Nanobody variants against a DUF4911 domain-containing protein

A phenylalanine projects from a helix of the target, a DUF4911 domain-containing protein, and hydrophobic side chains of the starting nanobody gather around its ring.

Target sequence: MQRPPVKYIVQIGDRYLSELIYYWLYYDKPCSLLYQSPQTEGVTAVKLVVDSDRAAEFLFRVKEKTGCKLYKVE

Starting nanobody: DVQLVESGGGLVQPGGSLRLSCAASGFTFSTYLMGWFRQAPGKEREFIGAIDLDGSSKWYAYSEKGRFTISRDNSKNTLYLQMNSLRPEDTAVYYCAANDVNPFNPASDYYWGQGTLVTVSS

Structure prediction before any mutation:
Amino acid sequence: MQRPPVKYIVQIGDRYLSELIYYWLYYDKPCSLLYQSPQTEGVTAVKLVVDSDRAAEFLFRVKEKTGCKLYKVE
Amino acid sequence: DVQLVESGGGLVQPGGSLRLSCAASGFTFSTYLMGWFRQAPGKEREFIGAIDLDGSSKWYAYSEKGRFTISRDNSKNTLYLQMNSLRPEDTAVYYCAANDVNPFNPASDYYWGQGTLVTVSS
């Protein structure tokens, strides 16, 4: 059964952007990273769509390594 | 206090099955993105799978190849991992993880359980 993709916004401190990109490449570009307007200075917001197992693993690894805040999008 | 407690681990023969449970308390379970990980001695923690808030979306590490099924029962605040066709290389400590994805809780963190040992051996 095919399910619709799940969308998240990642809010990550600017000092961790290099780590976000590092893991994105490590997991072989598992999803598109779409810039969003941040709610807080010094924080970058990125929308991503989890439509694969690798994208989910990337999301969990980034959360573990950076402490970013994740929000589920309707 | 937030707690995640894994259970159901033990010794099982190759080809066998186990069902792991992760009992959650101290937070609103139904608003958390949940995951399973494992760590064998001398290796990095390895992603097994994840399940969305209501169980409608599930994701699995490629290495599992359909042997494992993740599920959750939000009425019991419990996450499950059904493991079938177990192999010696599945021997590891298995952990659950919880991630709050509620946009109205800015202080939310990533929580881990203490782990449950699974040993697959003749």
């Amino acid at each position: 059964m095919q399910r619709p993709p799940v969308k998240y916004i990642v809010q990550i401190g600017d000092r961790y952007l290099s780590e976000l990109i590092y893991y994105w490449l490590y997991y072989d570009k598992p999803c598109s990273l779409l810039y969003q307007s941040p709610q807080t200075e010094g924080v970058t917001a990125v929308k991503l769509v989890v439509d694969s197992d690798r994208a989910a693993e990337f999301l969990f690894r980034v959360k573990e390594k950076t402490g970013c805040k994740l929000y589920k999008v309707e | 206090d937030v707690q995640l407690v894994e259970s159901g681990g033990g010794l099982v023969q190759p080809g066998g099955s186990l069902r792991l449970s992760c009992a959650a308390s101290g937070f609103t379970f139904s608003t958390y993105l949940m995951g399973w990980f494992r760590q064998a001695p001398g290796k990095e923690r390895e992603f097994i799978g994840a399940i969305d808030l209501d169980g409608s979306s599930k994701w699995y590490a490629y290495s599992e190849k359909g042997r494992f099924t993740i599920s959750r029962d939000n009425s019991k605040n419990t996450l499950y991992l059904q493991m079938n066709s177990l192999r010696p290389e599945d021997t590891a400590v298995y952990y659950c993880a919880a991630n709050d994805v509620n946009p109205f809780n800015p202080a939310s963190d990533y929580y881990w359980g203490q782990g449950t040992l699974v040993t697959v051996s003749s």

That residue is target Phe60, numbering each chain sequentially rather than by an antibody scheme. All structures and binding effects here are computed, so they are plausible estimates rather than measurements. Every change is made to the nanobody, and each candidate is built on and compared with the current lead, the best design so far.

1. What does Asn99Gln + Ala107Asn + Tyr110Leu do in CDR3? Asn99 and Tyr110 rest against target Lys63, while Ala107 has no lasting contact. Result: Predicted binding is improved, and this candidate becomes the current lead. Gln99 and Leu110 both meet target Phe60 and Lys63, Leu110 also reaches target Glu64, and Asn107 stays free. Fuller coverage of the helix may explain the gain, though no single change can be credited.

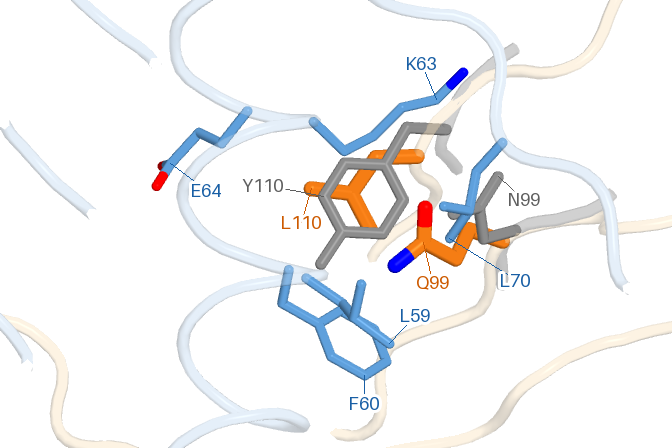
Tyr110Leu and Asn99Gln, with old side chains gray, new ones orange, and target residues, including Phe60, Lys63 and Glu64, blue. Throughout, dashed lines are the polar contacts of just the one model drawn; the discussion ignores those that don't recur across predictions.

2. How does Asp52Thr + Ser57Arg + Asp100Arg fare? In CDR2, Asp52 hydrogen-bonds to target Tyr8 and forms a salt bridge with target Lys72, while Ser57 grazes target Pro4 and Val6. In CDR3, Asp100 brushes target Leu70. Result: Predicted binding is greatly reduced. The nanobody cannot be placed reliably, so blaming the missing carboxylate or the added positive charge is conjecture.

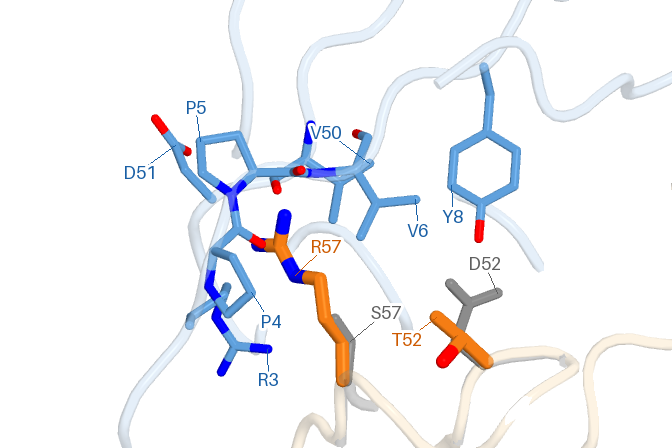
Asp52Thr and Ser57Arg, overlaid on the earlier design's pose, near target Pro4, Val6 and Tyr8.

3. What follows from Phe104Asn? This CDR3 phenylalanine has no consistent partner on the target. Result: The change is expected to enhance affinity and is kept. Asn104 has no partner either, but nanobody Arg45 gains a salt bridge to target Glu64, and Gln99 a hydrogen bond to the backbone of target Leu59. The effect seems indirect, perhaps through loop shape.

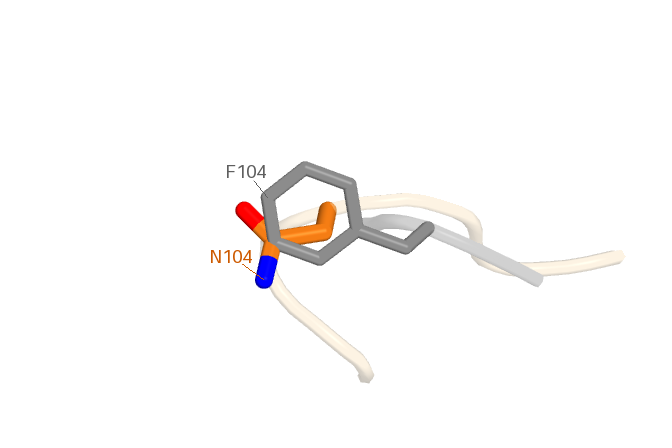
Phe104Asn, with no target residue near enough to draw.

4. What happens with Trp59Arg? This CDR2 tryptophan lies across target Val6, Val50, Asp53 and Ala56. Result: Predicted binding falls sharply. Arg59 keeps only the contact with target Asp53, and both bonds gained in candidate 3 disappear. This largely nonpolar patch probably suits a broad ring better than a flexible, charged chain.

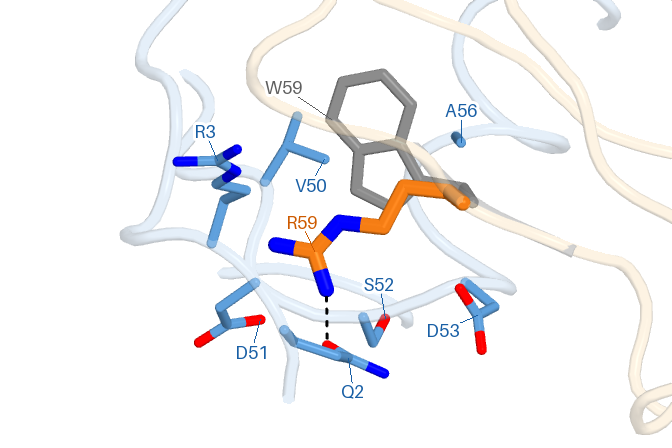
Trp59Arg beside target Val50, Asp53 and Ala56.

5. Does Lys58Thr matter? Lys58, in CDR2, hydrogen-bonds through its backbone to target Arg3. Result: Predicted binding is essentially unchanged, and the current lead keeps lysine. Thr58 only skims target Arg3 and Asp53, suggesting that the original bond contributes little.

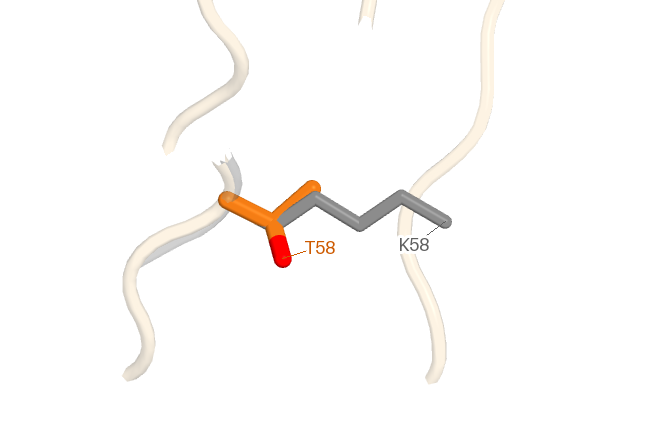
Lys58Thr, with no target residue within drawing range.

6. What is the effect of Pro103Asn? Pro103, in CDR3, lightly touches target Tyr71 and Lys72. Result: The change is expected to reduce affinity. Asn103 settles against target Tyr71, but nanobody Leu33 and Gln99 lose contacts with target Leu59, and nanobody Ala97 with target Phe60. Proline's rigidity may help position the loop.

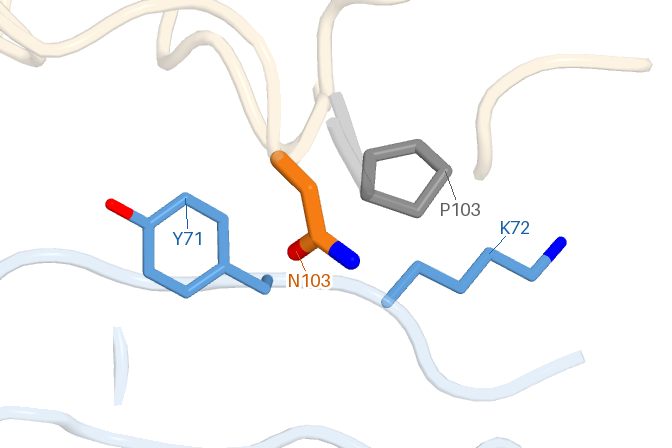
Pro103Asn next to target Tyr71 and Lys72.

7. What comes of Leu33Ala + Val101Pro + Ser108Pro? Leu33, in CDR1, contacts target Leu59 and Phe60. In CDR3, Val101 nestles among target Tyr8, Leu70 and Lys72, bonding backbone to backbone with the last, while Ser108 grazes target Lys63 and Gly67 through Lys69. Result: A large loss of affinity is predicted. No trustworthy complex emerges; lost hydrophobic bulk and a loop constrained by new prolines are both possible causes.

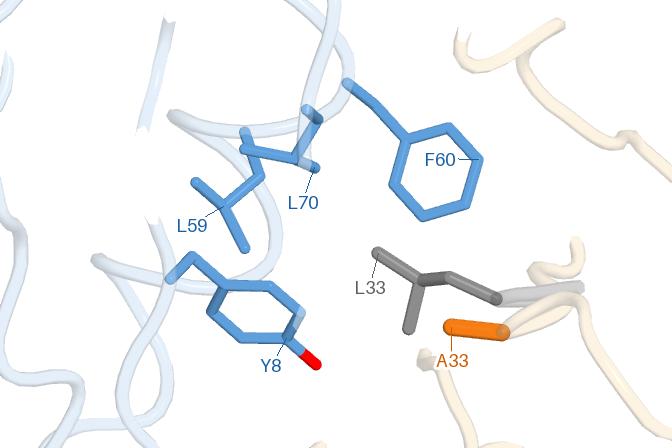
Leu33Ala, overlaid on the earlier design's pose, with target Tyr8, Leu59, Phe60 and Leu70.

8. How does Ser108Asn compare? Ser108 has only glancing contact with target Lys63 and Gly67 through Lys69. Result: Predicted binding is reduced. Asn108 hydrogen-bonds to target Lys63 and the Leu70 backbone, and leans on target Lys69. Further contacts appear elsewhere, but the same helix contacts vanish as in candidate 6. The new bonds may come at the cost of a poorer overall fit.

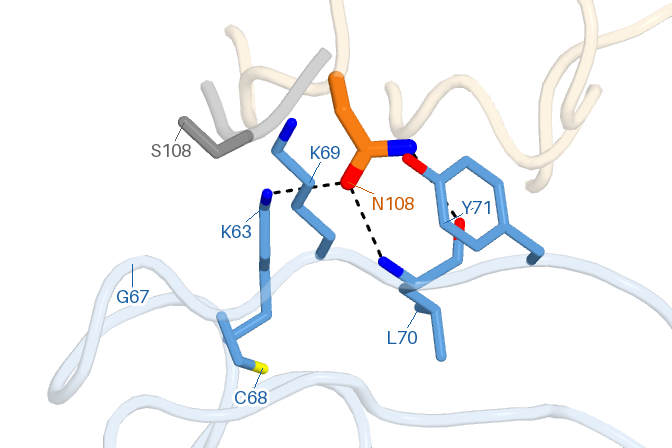
Ser108Asn with target Lys63, Lys69 and Leu70.

9. What does Leu53Asp do? Nanobody Leu53, in CDR2, rests against target Lys72. Result: This change is expected to enhance affinity and joins the current lead. The aspartate keeps that contact and adds a salt bridge, and neighboring nanobody Asp54 now pairs with the lysine too. Together with Asp52, they form an acidic cluster that likely complements its positive charge.

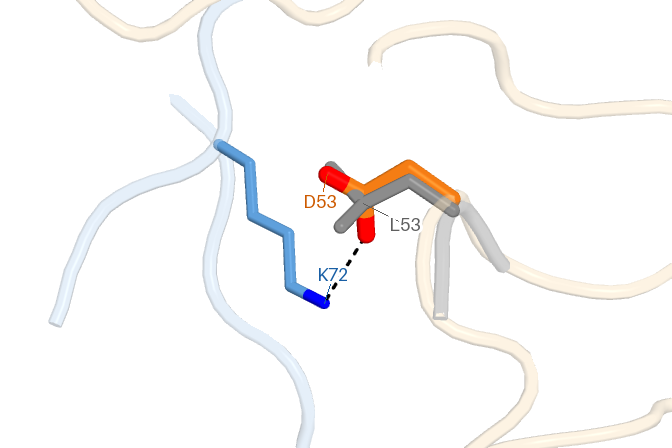
Leu53Asp beside target Lys72.

10. What about Val101Pro alone? Val101 fits against target Tyr8, Leu70 and Lys72, with a backbone hydrogen bond to that lysine. Result: Predicted binding is much reduced. Pro101 retains a backbone bond but loses the packing, and nanobody Asp54 loses its salt bridge. The backbone bond alone appears insufficient.

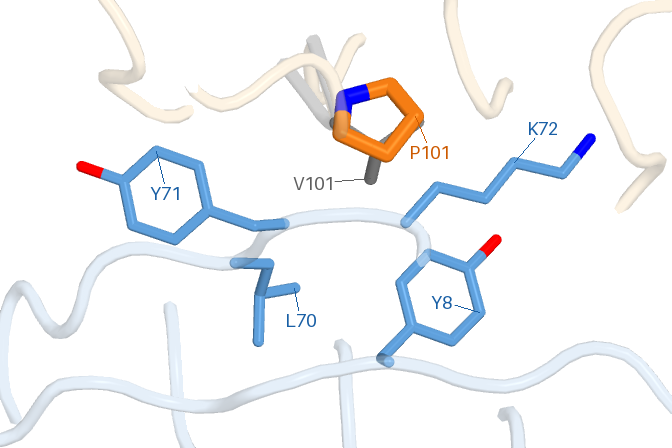
Val101Pro among target Tyr8, Leu70, Tyr71 and Lys72.

11. How does Val101His fare? It replaces the same valine against target Tyr8, Leu70 and Lys72. Result: Affinity is expected to drop steeply. His101 hydrogen-bonds to target Tyr8 and contacts target Tyr8, Tyr71 and Lys72, but gives up Leu70 and the backbone bond. Its larger, polar ring probably cannot sit where valine does.

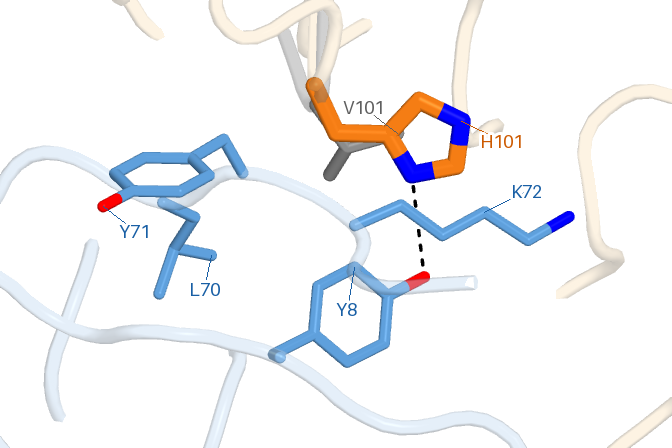
Val101His among target Tyr8, Leu70, Tyr71 and Lys72.

12. What follows from Ala97Leu + Gln99Asn + Ser108Tyr in CDR3? Ala97 and Gln99 contact target Phe60. Gln99 also meets target Lys63 and bonds to the target Leu59 backbone, while Ser108 skims the target around Gly67. Result: Predicted binding is greatly reduced. Leu97 stays on target Phe60, Asn99 contacts target Lys63 and Leu70, and Tyr108 engages target Lys63 and Lys69. Added bulk or the shorter reach at position 99 could be responsible.

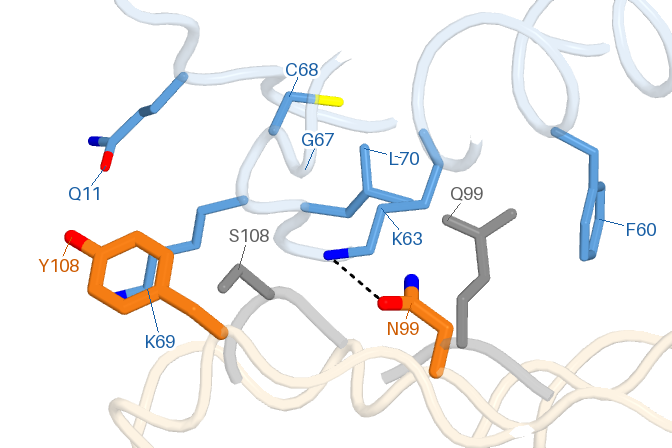
Gln99Asn and Ser108Tyr with target Phe60, Lys63, Lys69 and Leu70.

13. What happens with Val101Gln? Again, valine starts out touching target Tyr8, Leu70 and Lys72. Result: The change is expected to reduce affinity severely. Gln101 hydrogen-bonds to target Tyr8 and touches target Lys72, without the backbone bond. Proline, histidine and glutamine all lose target Leu70, suggesting that valine's compact, branched, nonpolar shape matters.

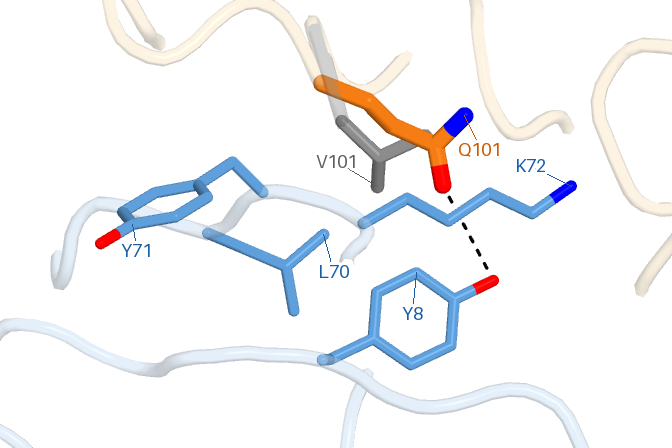
Val101Gln among target Tyr8, Leu70, Tyr71 and Lys72.

14. Does Asn104Met matter? In the current lead, Asn104 just brushes target Tyr71. Result: Predicted binding is about the same, so asparagine stays. Met104 finds no stable contact, and the position seems to accept either side chain.

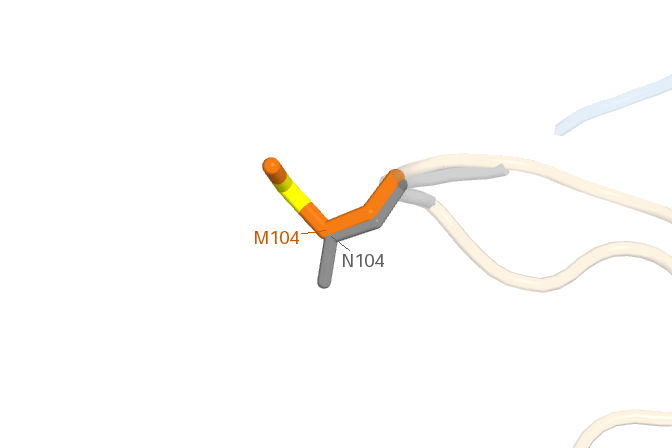
Asn104Met, with no target residue close enough to show.

15. What is the effect of Ala50Val + Asp52Trp + Leu110Gln? Nanobody Ala50, in CDR2, grazes target Ala56 and Phe60. Asp52 pairs with target Lys72, and Leu110 covers target Phe60, Lys63 and Glu64. Result: Predicted binding is far weaker, with no dependable arrangement of the complex. Crowding, a lost salt bridge or reduced hydrophobic contact might each contribute.

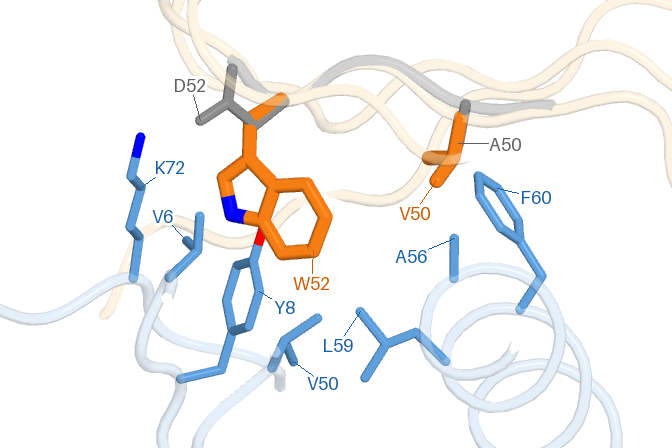
Asp52Trp and Ala50Val, overlaid on the earlier design's pose, near target Tyr8, Ala56, Phe60 and Lys72.

16. How does Gln99Glu + Asn102Asp + Asn104Asp compare? Gln99 engages target Leu59, Phe60 and Lys63. Both CDR3 asparagines brush target Tyr71, and Asn102 also target Leu70. Result: The combination is expected to reduce affinity. Glu99 lies against target Lys63 and Leu70, the Asp102 backbone bonds to target Lys69, and Asp104 stays free. Glutamate cannot donate glutamine's hydrogen bond, a possible cause that this candidate does not isolate.

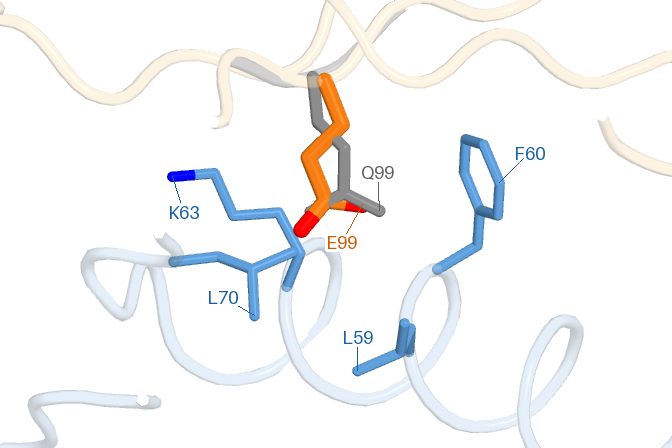
Gln99Glu with target Leu59, Phe60, Lys63 and Leu70.

Candidate 9 ranks best overall, carrying Leu53Asp + Asn99Gln + Phe104Asn + Ala107Asn + Tyr110Leu. Its predicted binding is greatly improved over the start, and its interface is modelled with confidence.

Final nanobody: DVQLVESGGGLVQPGGSLRLSCAASGFTFSTYLMGWFRQAPGKEREFIGAIDDDGSSKWYAYSEKGRFTISRDNSKNTLYLQMNSLRPEDTAVYYCAAQDVNPNNPNSDLYWGQGTLVTVSS

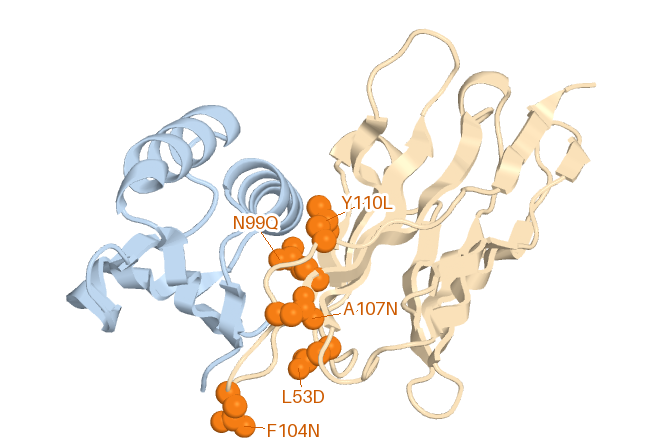
The whole final complex, with the target pale blue, the nanobody pale orange and side chains that differ from the start as orange spheres.

The predictions favor nonpolar cover for target Phe60, supplied by nanobody Leu33, Phe37, Ala97 and Leu110, with Gln99 alongside bonding to the helix backbone. They also favor a broad aromatic ring at nanobody position 59, a compact valine at 101 against the target's strands, and aspartates at 52 to 54 around target Lys72. Nanobody positions 58 and 104 allow some latitude, although asparagine is preferred to phenylalanine at 104.

The predictions argue against arginine at nanobody position 59, proline or larger polar residues at 101, and asparagine at 103 or 108, where new local contacts come with losses at target Leu59 and Phe60.